# Nanobody mutations at the surface of a class III-fold aminotransferase

The target is a pyridoxal phosphate-dependent enzyme of the aminotransferase class III fold from Hyphomicrobiales, possibly a single domain of it. The binder is a 115-residue nanobody whose starting design has no well-defined position on the target. All structures and binding effects are computed, not measured.

Target: MKSLEKLFSRRLLAIAQKHPSVQRVAGQGLHWTVELHGPDWRSWRADTTEDPIASRVATRALEAGAVIGTSGEQVSLFLAPPLVISDREADQLLDALDHGLDIADEEHR

Starting design: QVQLVESGGGLVQAGGSLRLSCAASGFTDGIGFVYWYRQAPGKEREWVAAINTFNGYTEYADSVKGRFTISRDNAKNTVYLQMNSLKPEDTAVYYCYVRDGGEYWGQGTQVTVSA

Predicted complex (target, then binder):
Amino acid sequence: MKSLEKLFSRRLLAIAQKHPSVQRVAGQGLHWTVELHGPDWRSWRADTTEDPIASRVATRALEAGAVIGTSGEQVSLFLAPPLVISDREADQLLDALDHGLDIADEEHR
Amino acid sequence: QVQLVESGGGLVQAGGSLRLSCAASGFTDGIGFVYWYRQAPGKEREWVAAINTFNGYTEYADSVKGRFTISRDNAKNTVYLQMNSLKPEDTAVYYCYVRDGGEYWGQGTQVTVSA
Repeated sequence: MKSLEKLFSRRLLAIAQKHPSVQRVAGQGLHWTVELHGPDWRSWRADTTEDPIASRVATRALEAGAVIGTSGEQVSLFLAPPLVISDREADQLLDALDHGLDIADEEHR
Repeated sequence: QVQLVESGGGLVQAGGSLRLSCAASGFTDGIGFVYWYRQAPGKEREWVAAINTFNGYTEYADSVKGRFTISRDNAKNTVYLQMNSLKPEDTAVYYCYVRDGGEYWGQGTQVTVSA
């Protein structure tokens, strides 16, 4: 548990440093919120033609093999892997998140 | 809106210590990561240290590991950089940096380390 928490803390800090679209990371243990920031992202409505940024990042991560949740305001991603996740599985989840965030970086401006 | 004010810089002899402060205000939802960067004359700005203010996790650039310590005081919304065993190569303007709906830099504080 503590070694997985260290793995997530280390990887998520590196991800935040790499991706300017990441505003903050909150959490501990195996429960993490990754908050994004960009123009008008908090004002998304269901009647727009484009899916919200958090959902699009989550969809990209799913294509890379990881299931990541989104917040109701649609600017945050939730990581809540099972307690028995292996280090390798944790790295795969975080790699998928890292991949998905590229689209948010393009638009965060 | 967001404001960052660095302080604590100065002139110090090699081997000496300084403590920098970054006072932060104007955040919408609280502070997340706080970063220290530095820039020497004629060089690119480089990352020095970061802290996750929610869980206290810290990381450092290889060049400062073991010599610098980043910490925070939640009550004062202030992040510190304790710099020990200073070297002439640490001479730079030091900036704190945050994200909160945008990217924000402080004005910087000069650190000069003489041989």

Numbering is sequential along each chain. Every mutation is in the binder, and each mutant is built on and compared with the working design, the best so far.

## Positions across the three loops

The CDR1 pair p.Ile31Lys/p.Tyr35Ile is likely detrimental to binding and is dropped. Neither parent nor mutant docks reliably, so contacts cannot explain the result.

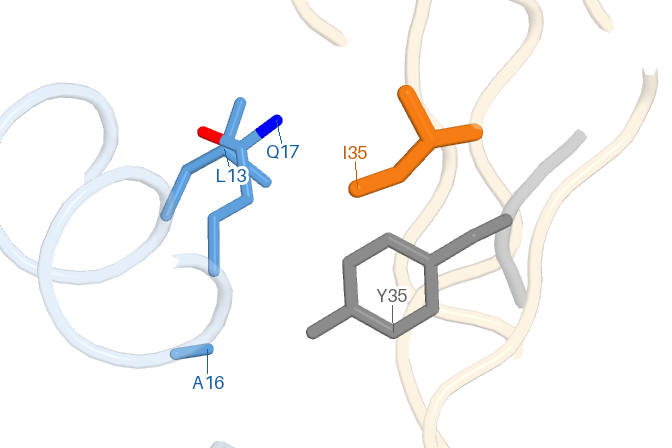
Binder p.Tyr35Ile with target Leu13, Ala16 and Gln17; close-ups show the old side chain in gray, the new in orange and target residues in blue. Throughout, dashed lines are the polar contacts of just the one model drawn; the text goes by what most predictions agree on, which may be fewer bonds.

In the CDR3 mutant p.Gly101Arg, predicted recognition is better, and this becomes the working design. A defined pose appears, with Arg101 packing against target strand residue Gln23 and hydrogen-bonding to it through the binder backbone. The long side chain may help seat the loop, despite the like charge of nearby target Arg42.

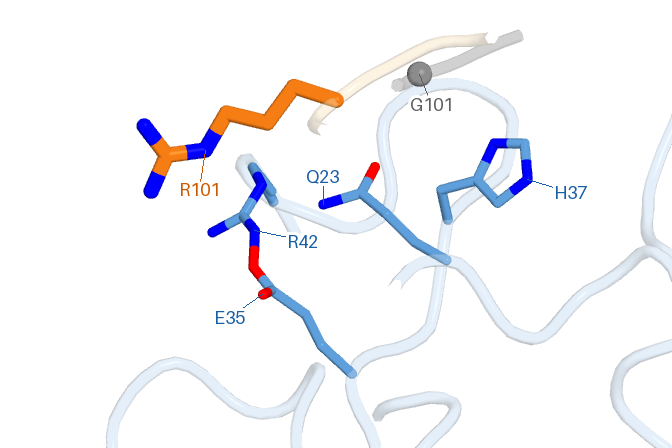
Binder p.Gly101Arg with target Gln23, Glu35, His37 and Arg42.

Introducing p.Asn55Glu into CDR2 raises predicted affinity, and the mutation is kept. Asn55 hydrogen-bonds to target Glu5 and Ser9. Glutamate retains the Ser9 bond and, although close to the like-charged Glu5, reaches target Gln28 and the Gly29 backbone. Binder Phe33 also gains packing on target Ala16 and Trp32, and binder Tyr35 bonds to the target Leu13 backbone, so the benefit may come from a wider reseating.

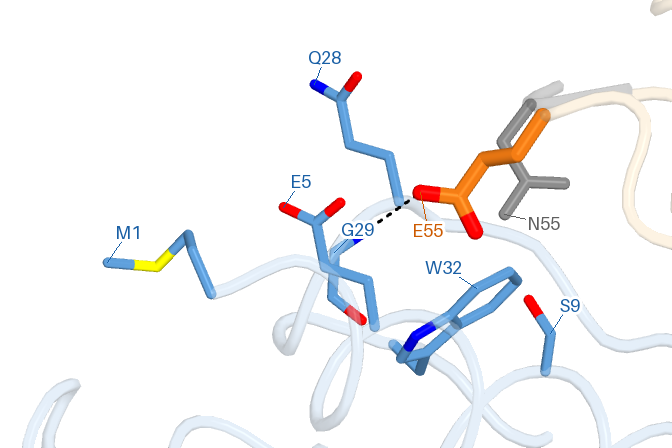
Binder p.Asn55Glu with target Met1, Glu5, Ser9, Gln28, Gly29 and Trp32.

## CDR1 and the adjoining CDR2

With p.Ile31Thr in CDR1, modelled target engagement is sharply reduced. Neither residue touches the target consistently, leaving the loss unexplained by contacts.

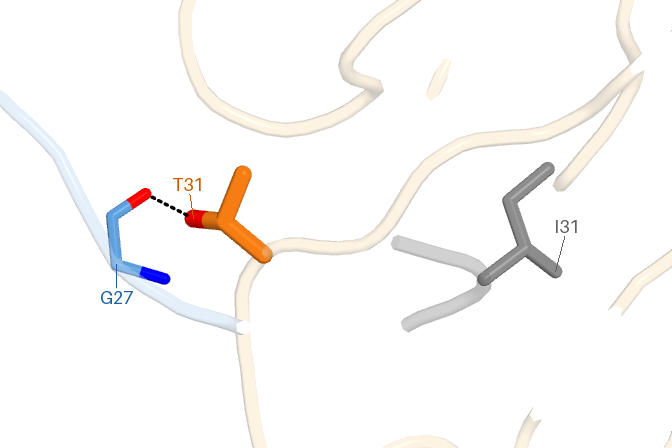
Binder p.Ile31Thr with target Gly27, the old binder superposed on the new pose.

The binder bearing p.Phe33Ile is predicted to underperform the working design by far. The CDR1 phenylalanine lies against a hydrophobic patch of target Leu12, Leu13, Ala16, Val25 and Trp32, whereas the mutant has no reliable pose. In this background, the smaller side chain may cover too little of the patch.

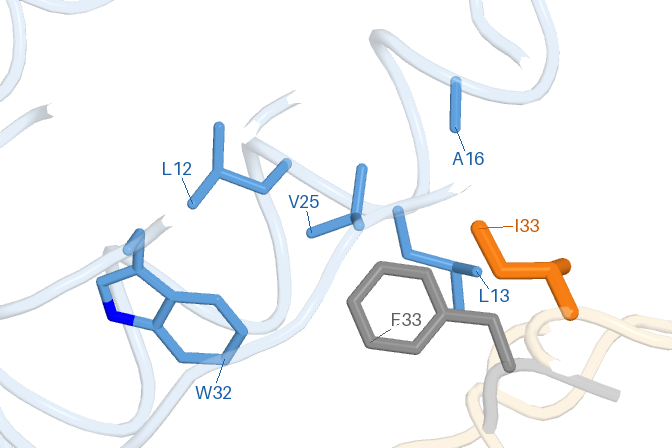
Binder p.Phe33Ile with target Leu12, Leu13, Ala16, Val25 and Trp32.

In CDR2, p.Asn52Gln is likely very detrimental to binding. Asparagine hydrogen-bonds to target Ser9 and rests on Leu13, while glutamine meets target Trp32 instead. The extra methylene probably misplaces the amide.

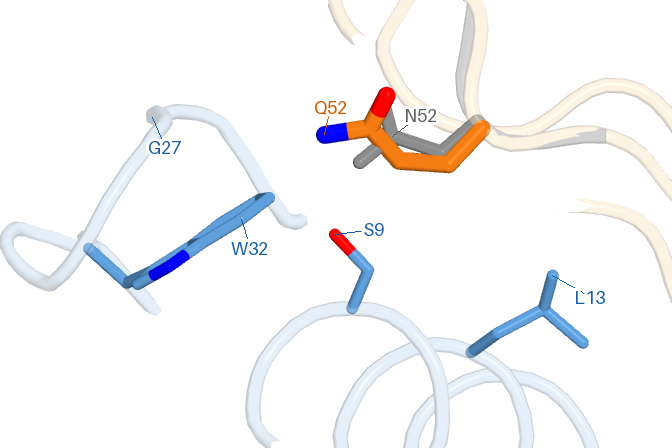
Binder p.Asn52Gln with target Ser9, Leu13, Gly27 and Trp32.

## CDR2 and CDR3 along the helix and strand

In the double mutant p.Tyr57Thr/p.Arg101Gly, predicted recognition is much poorer. In CDR2, Tyr57 lies along target Lys6, Ser9, Arg10 and Leu13; threonine contacts only Ser9, adding a hydrogen bond. Gly101 keeps the backbone bond to target Gln23 but loses the packing there and the salt bridge that Arg101 forms with target Glu35 in the working design. Binder Glu59 gains a salt bridge to target Arg10. This mutant cannot separate the two mutations' effects.

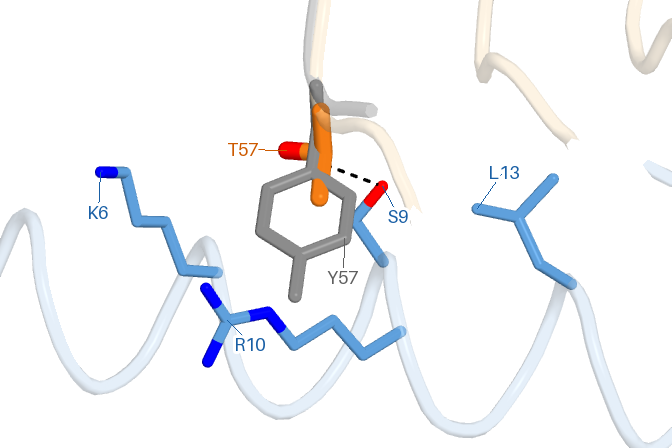
Binder p.Tyr57Thr with target Lys6, Ser9, Arg10 and Leu13.

Introducing p.Ala50Val into CDR2 greatly lowers predicted affinity. Alanine sits against Leu13 of the target helix, and with valine no dependable pose remains, suggesting little spare room.

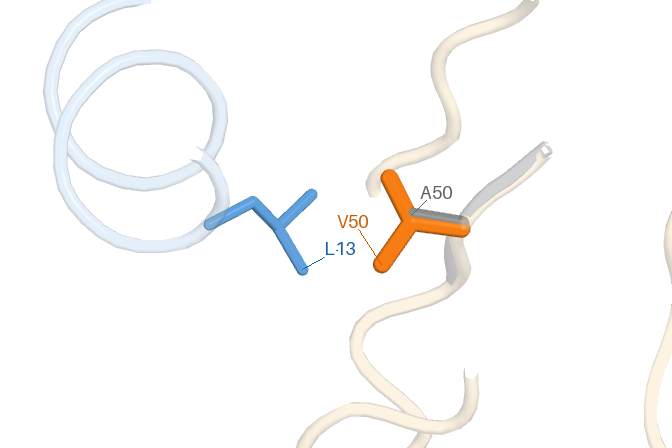
Binder p.Ala50Val with target Leu13, superposed on the earlier pose.

With p.Arg99Ala in CDR3, computed engagement falls steeply. Arg99 packs on target Gln23 and hydrogen-bonds to the backbone of Ala16, His19 and Val22, where the target helix gives way to a loop. Backbone carbonyls are natural partners for a guanidinium group. Alanine offers no substitute, and the mutant fails to dock consistently.

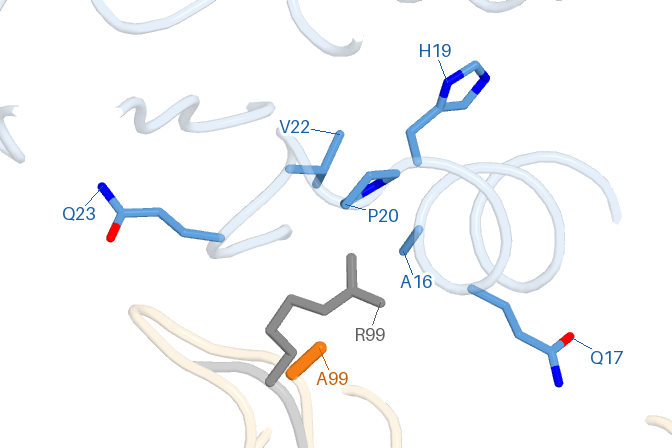
Binder p.Arg99Ala with target Ala16, Gln17, His19, Pro20, Val22 and Gln23, superposed on the earlier pose.

The binder bearing p.Tyr57Arg is expected to fall far short of the working design. Tyrosine's packing along the helix gives way to an uncertain pose, possibly because arginine brings positive charge near target Lys6 and Arg10.

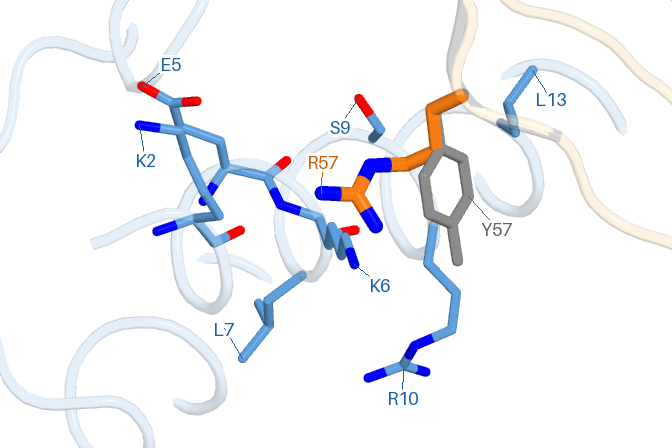
Binder p.Tyr57Arg with target Lys2, Glu5, Lys6, Leu7, Ser9, Arg10 and Leu13, superposed on the earlier pose.

The pair p.Glu59Asp/p.Arg99Leu is likely to harm binding severely. It shortens the CDR2 acid resting on target Arg10 and removes the hydrogen-bond donors at position 99, and no settled pose results. The alanine mutant suggests that losing Arg99 could suffice, so the effect of Asp59 is unknown.

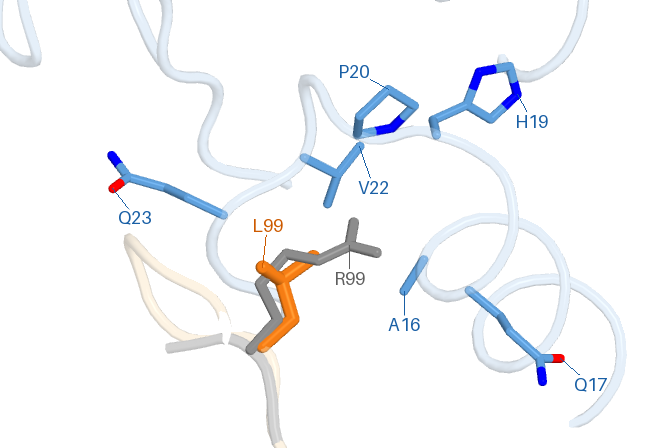
Binder p.Arg99Leu with target Ala16, Gln17, His19, Pro20, Val22 and Gln23, superposed on the earlier pose.

In the p.Arg101Lys mutant, modelled recognition is far weaker. Lysine still packs on target Gln23, but the backbone bond to it and the salt bridge to target Glu35 are gone. A new bond from the binder Gly30 backbone to target Arg24 does not compensate. Positive charge alone seems insufficient here.

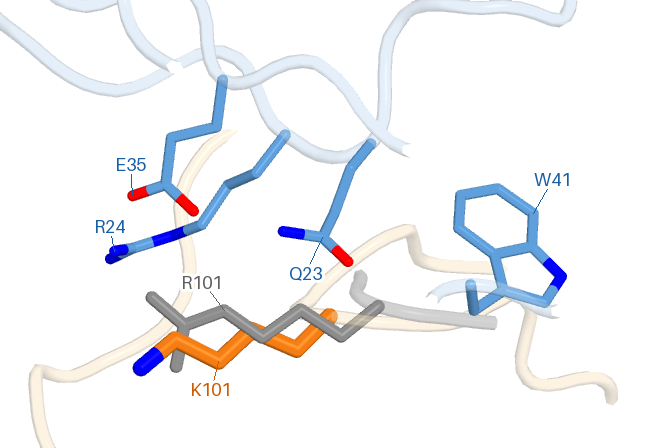
Binder p.Arg101Lys with target Gln23, Arg24, Glu35 and Trp41.

Introducing p.Glu55Asn/p.Arg99Trp cuts predicted affinity drastically. The mutant has no trustworthy pose, having reversed the earlier favorable change at position 55 and replaced the three-way backbone bonding of Arg99 with a bulky ring. Either mutation could contribute.

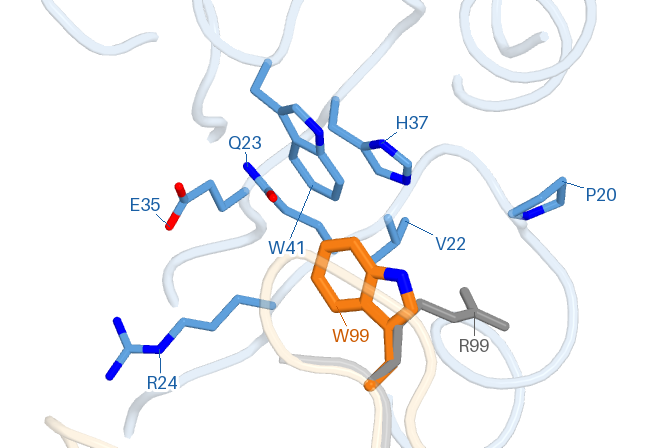
Binder p.Arg99Trp with target Pro20, Val22, Gln23, Arg24, Glu35, His37 and Trp41, superposed on the earlier pose.

With p.Ala50Lys, predicted engagement is greatly diminished. As with valine, a larger residue replaces the methyl group against target Leu13 and docking becomes uncertain, consistent with a size limit.

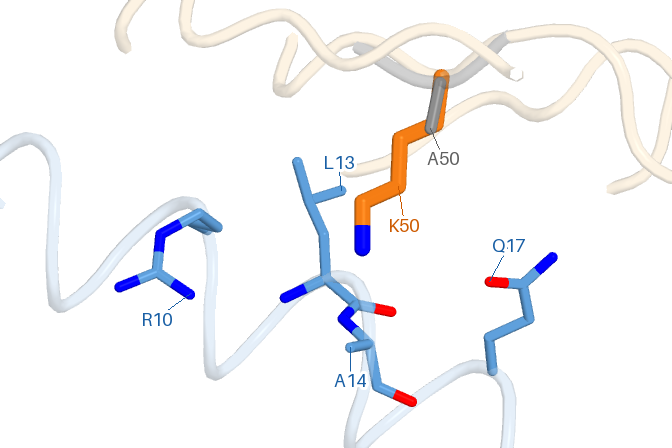
Binder p.Ala50Lys with target Arg10, Leu13, Ala14 and Gln17, superposed on the earlier pose.

## CDR1 and CDR2 at the strands and helix

The binder bearing p.Phe54Ile is predicted to perform far below the working design. The CDR2 ring packs on target Ala26 and Trp32, whereas isoleucine only grazes Gly27 and Gln28. Binder Asn52 trades target Ser9 and Leu13 for the Gly27 backbone, and binder Asp29 loses its salt bridge to target Arg24. The β-branched side chain may fit this strand surface poorly and displace its neighbors.

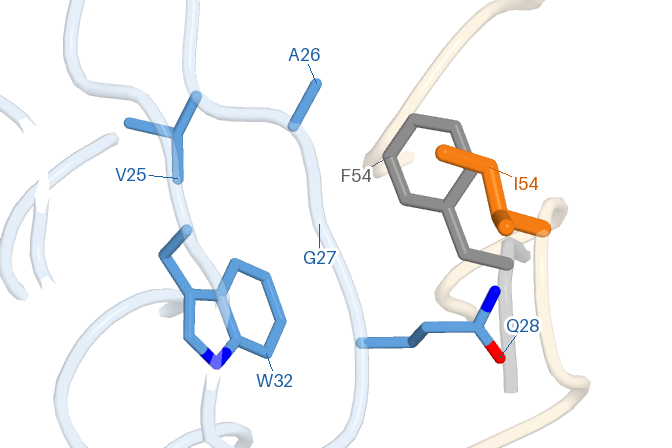
Binder p.Phe54Ile with target Val25, Ala26, Gly27, Gln28 and Trp32.

The pair p.Phe33Ile/p.Tyr57Thr is likely beneficial for binding and becomes the working design. Ile33 keeps only target Leu13 and Val25 of the former patch. Thr57 gives up target Lys6 but hydrogen-bonds to Ser9 while packing on Ser9, Arg10 and Leu13.

Elsewhere, binder Tyr35 moves from target Leu13 to bond with the Ala16 backbone, and binder Asn52 bonds to the target Val25 backbone. Target Arg24 exchanges its salt bridge with binder Asp29 for a bond to the Gly30 backbone. Both mutations previously appeared in much poorer mutants, Ile33 alone and Thr57 with Gly101. Together, with Arg101 present, the two smaller side chains may let the binder settle differently.

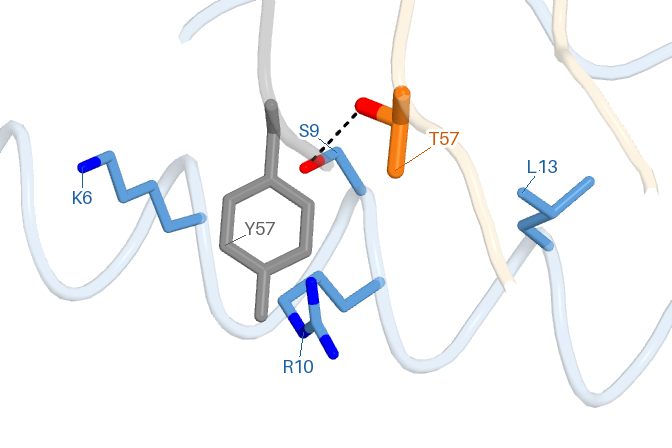
Binder p.Tyr57Thr with target Lys6, Ser9, Arg10 and Leu13.

In the p.Asp29Ser/p.Phe54Leu mutant, predicted recognition is about unchanged, and the working design stays. Ser29 removes a CDR1 negative charge near target Glu35 and only brushes Arg24. Leu54 packs on target Arg24 and Ala26, where phenylalanine now covers Ala26 and Gly27, and the binder Gly30 bond to Arg24 is lost. Both mutations may be tolerated, or their effects may cancel.

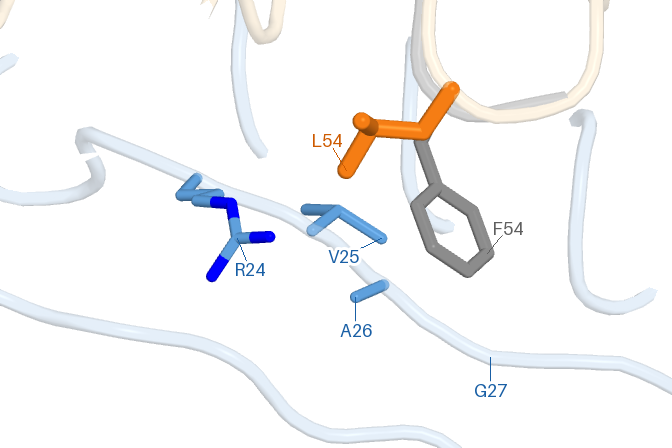
Binder p.Phe54Leu with target Arg24, Val25, Ala26 and Gly27.

## The interface as a whole

The best design carries p.Phe33Ile/p.Asn55Glu/p.Tyr57Thr/p.Gly101Arg. It has a well-defined modelled interface and is predicted to bind far better than the starting design.

Final design: QVQLVESGGGLVQAGGSLRLSCAASGFTDGIGIVYWYRQAPGKEREWVAAINTFEGTTEYADSVKGRFTISRDNAKNTVYLQMNSLKPEDTAVYYCYVRDRGEYWGQGTQVTVSA

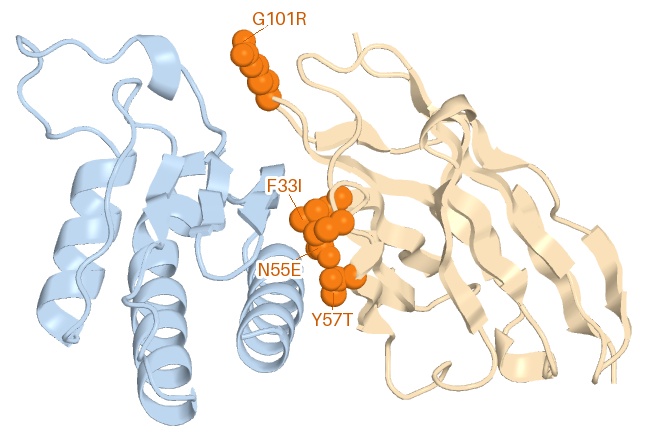
The final complex, with the target in pale blue, the binder in pale orange and side chains that differ from the start as orange spheres.

The predictions favor arginine at two CDR3 positions: Arg99 to bond with the backbone of target Ala16, His19 and Val22, and Arg101 beside target Gln23. Around target Leu13, they favor a small Ala50 and the combination of hydrophobic Ile33 with Thr57, whose hydroxyl can bond to target Ser9. In CDR2 they also favor the short amide of Asn52, glutamate at 55, which ends up against target Trp32, and phenylalanine at 54 over target Ala26, with leucine tolerated at least alongside Ser29. Binder Glu59 pairs with target Arg10, and binder Tyr35 and framework Trp47 pack on target Gln17, although none of these three is tested alone.

The predictions argue against replacing either arginine, enlarging positions 50 or 52, or using arginine at 57, isoleucine at 54 or Ile33 without Thr57. They also disfavor threonine at 31, despite that position's lack of steady target contact.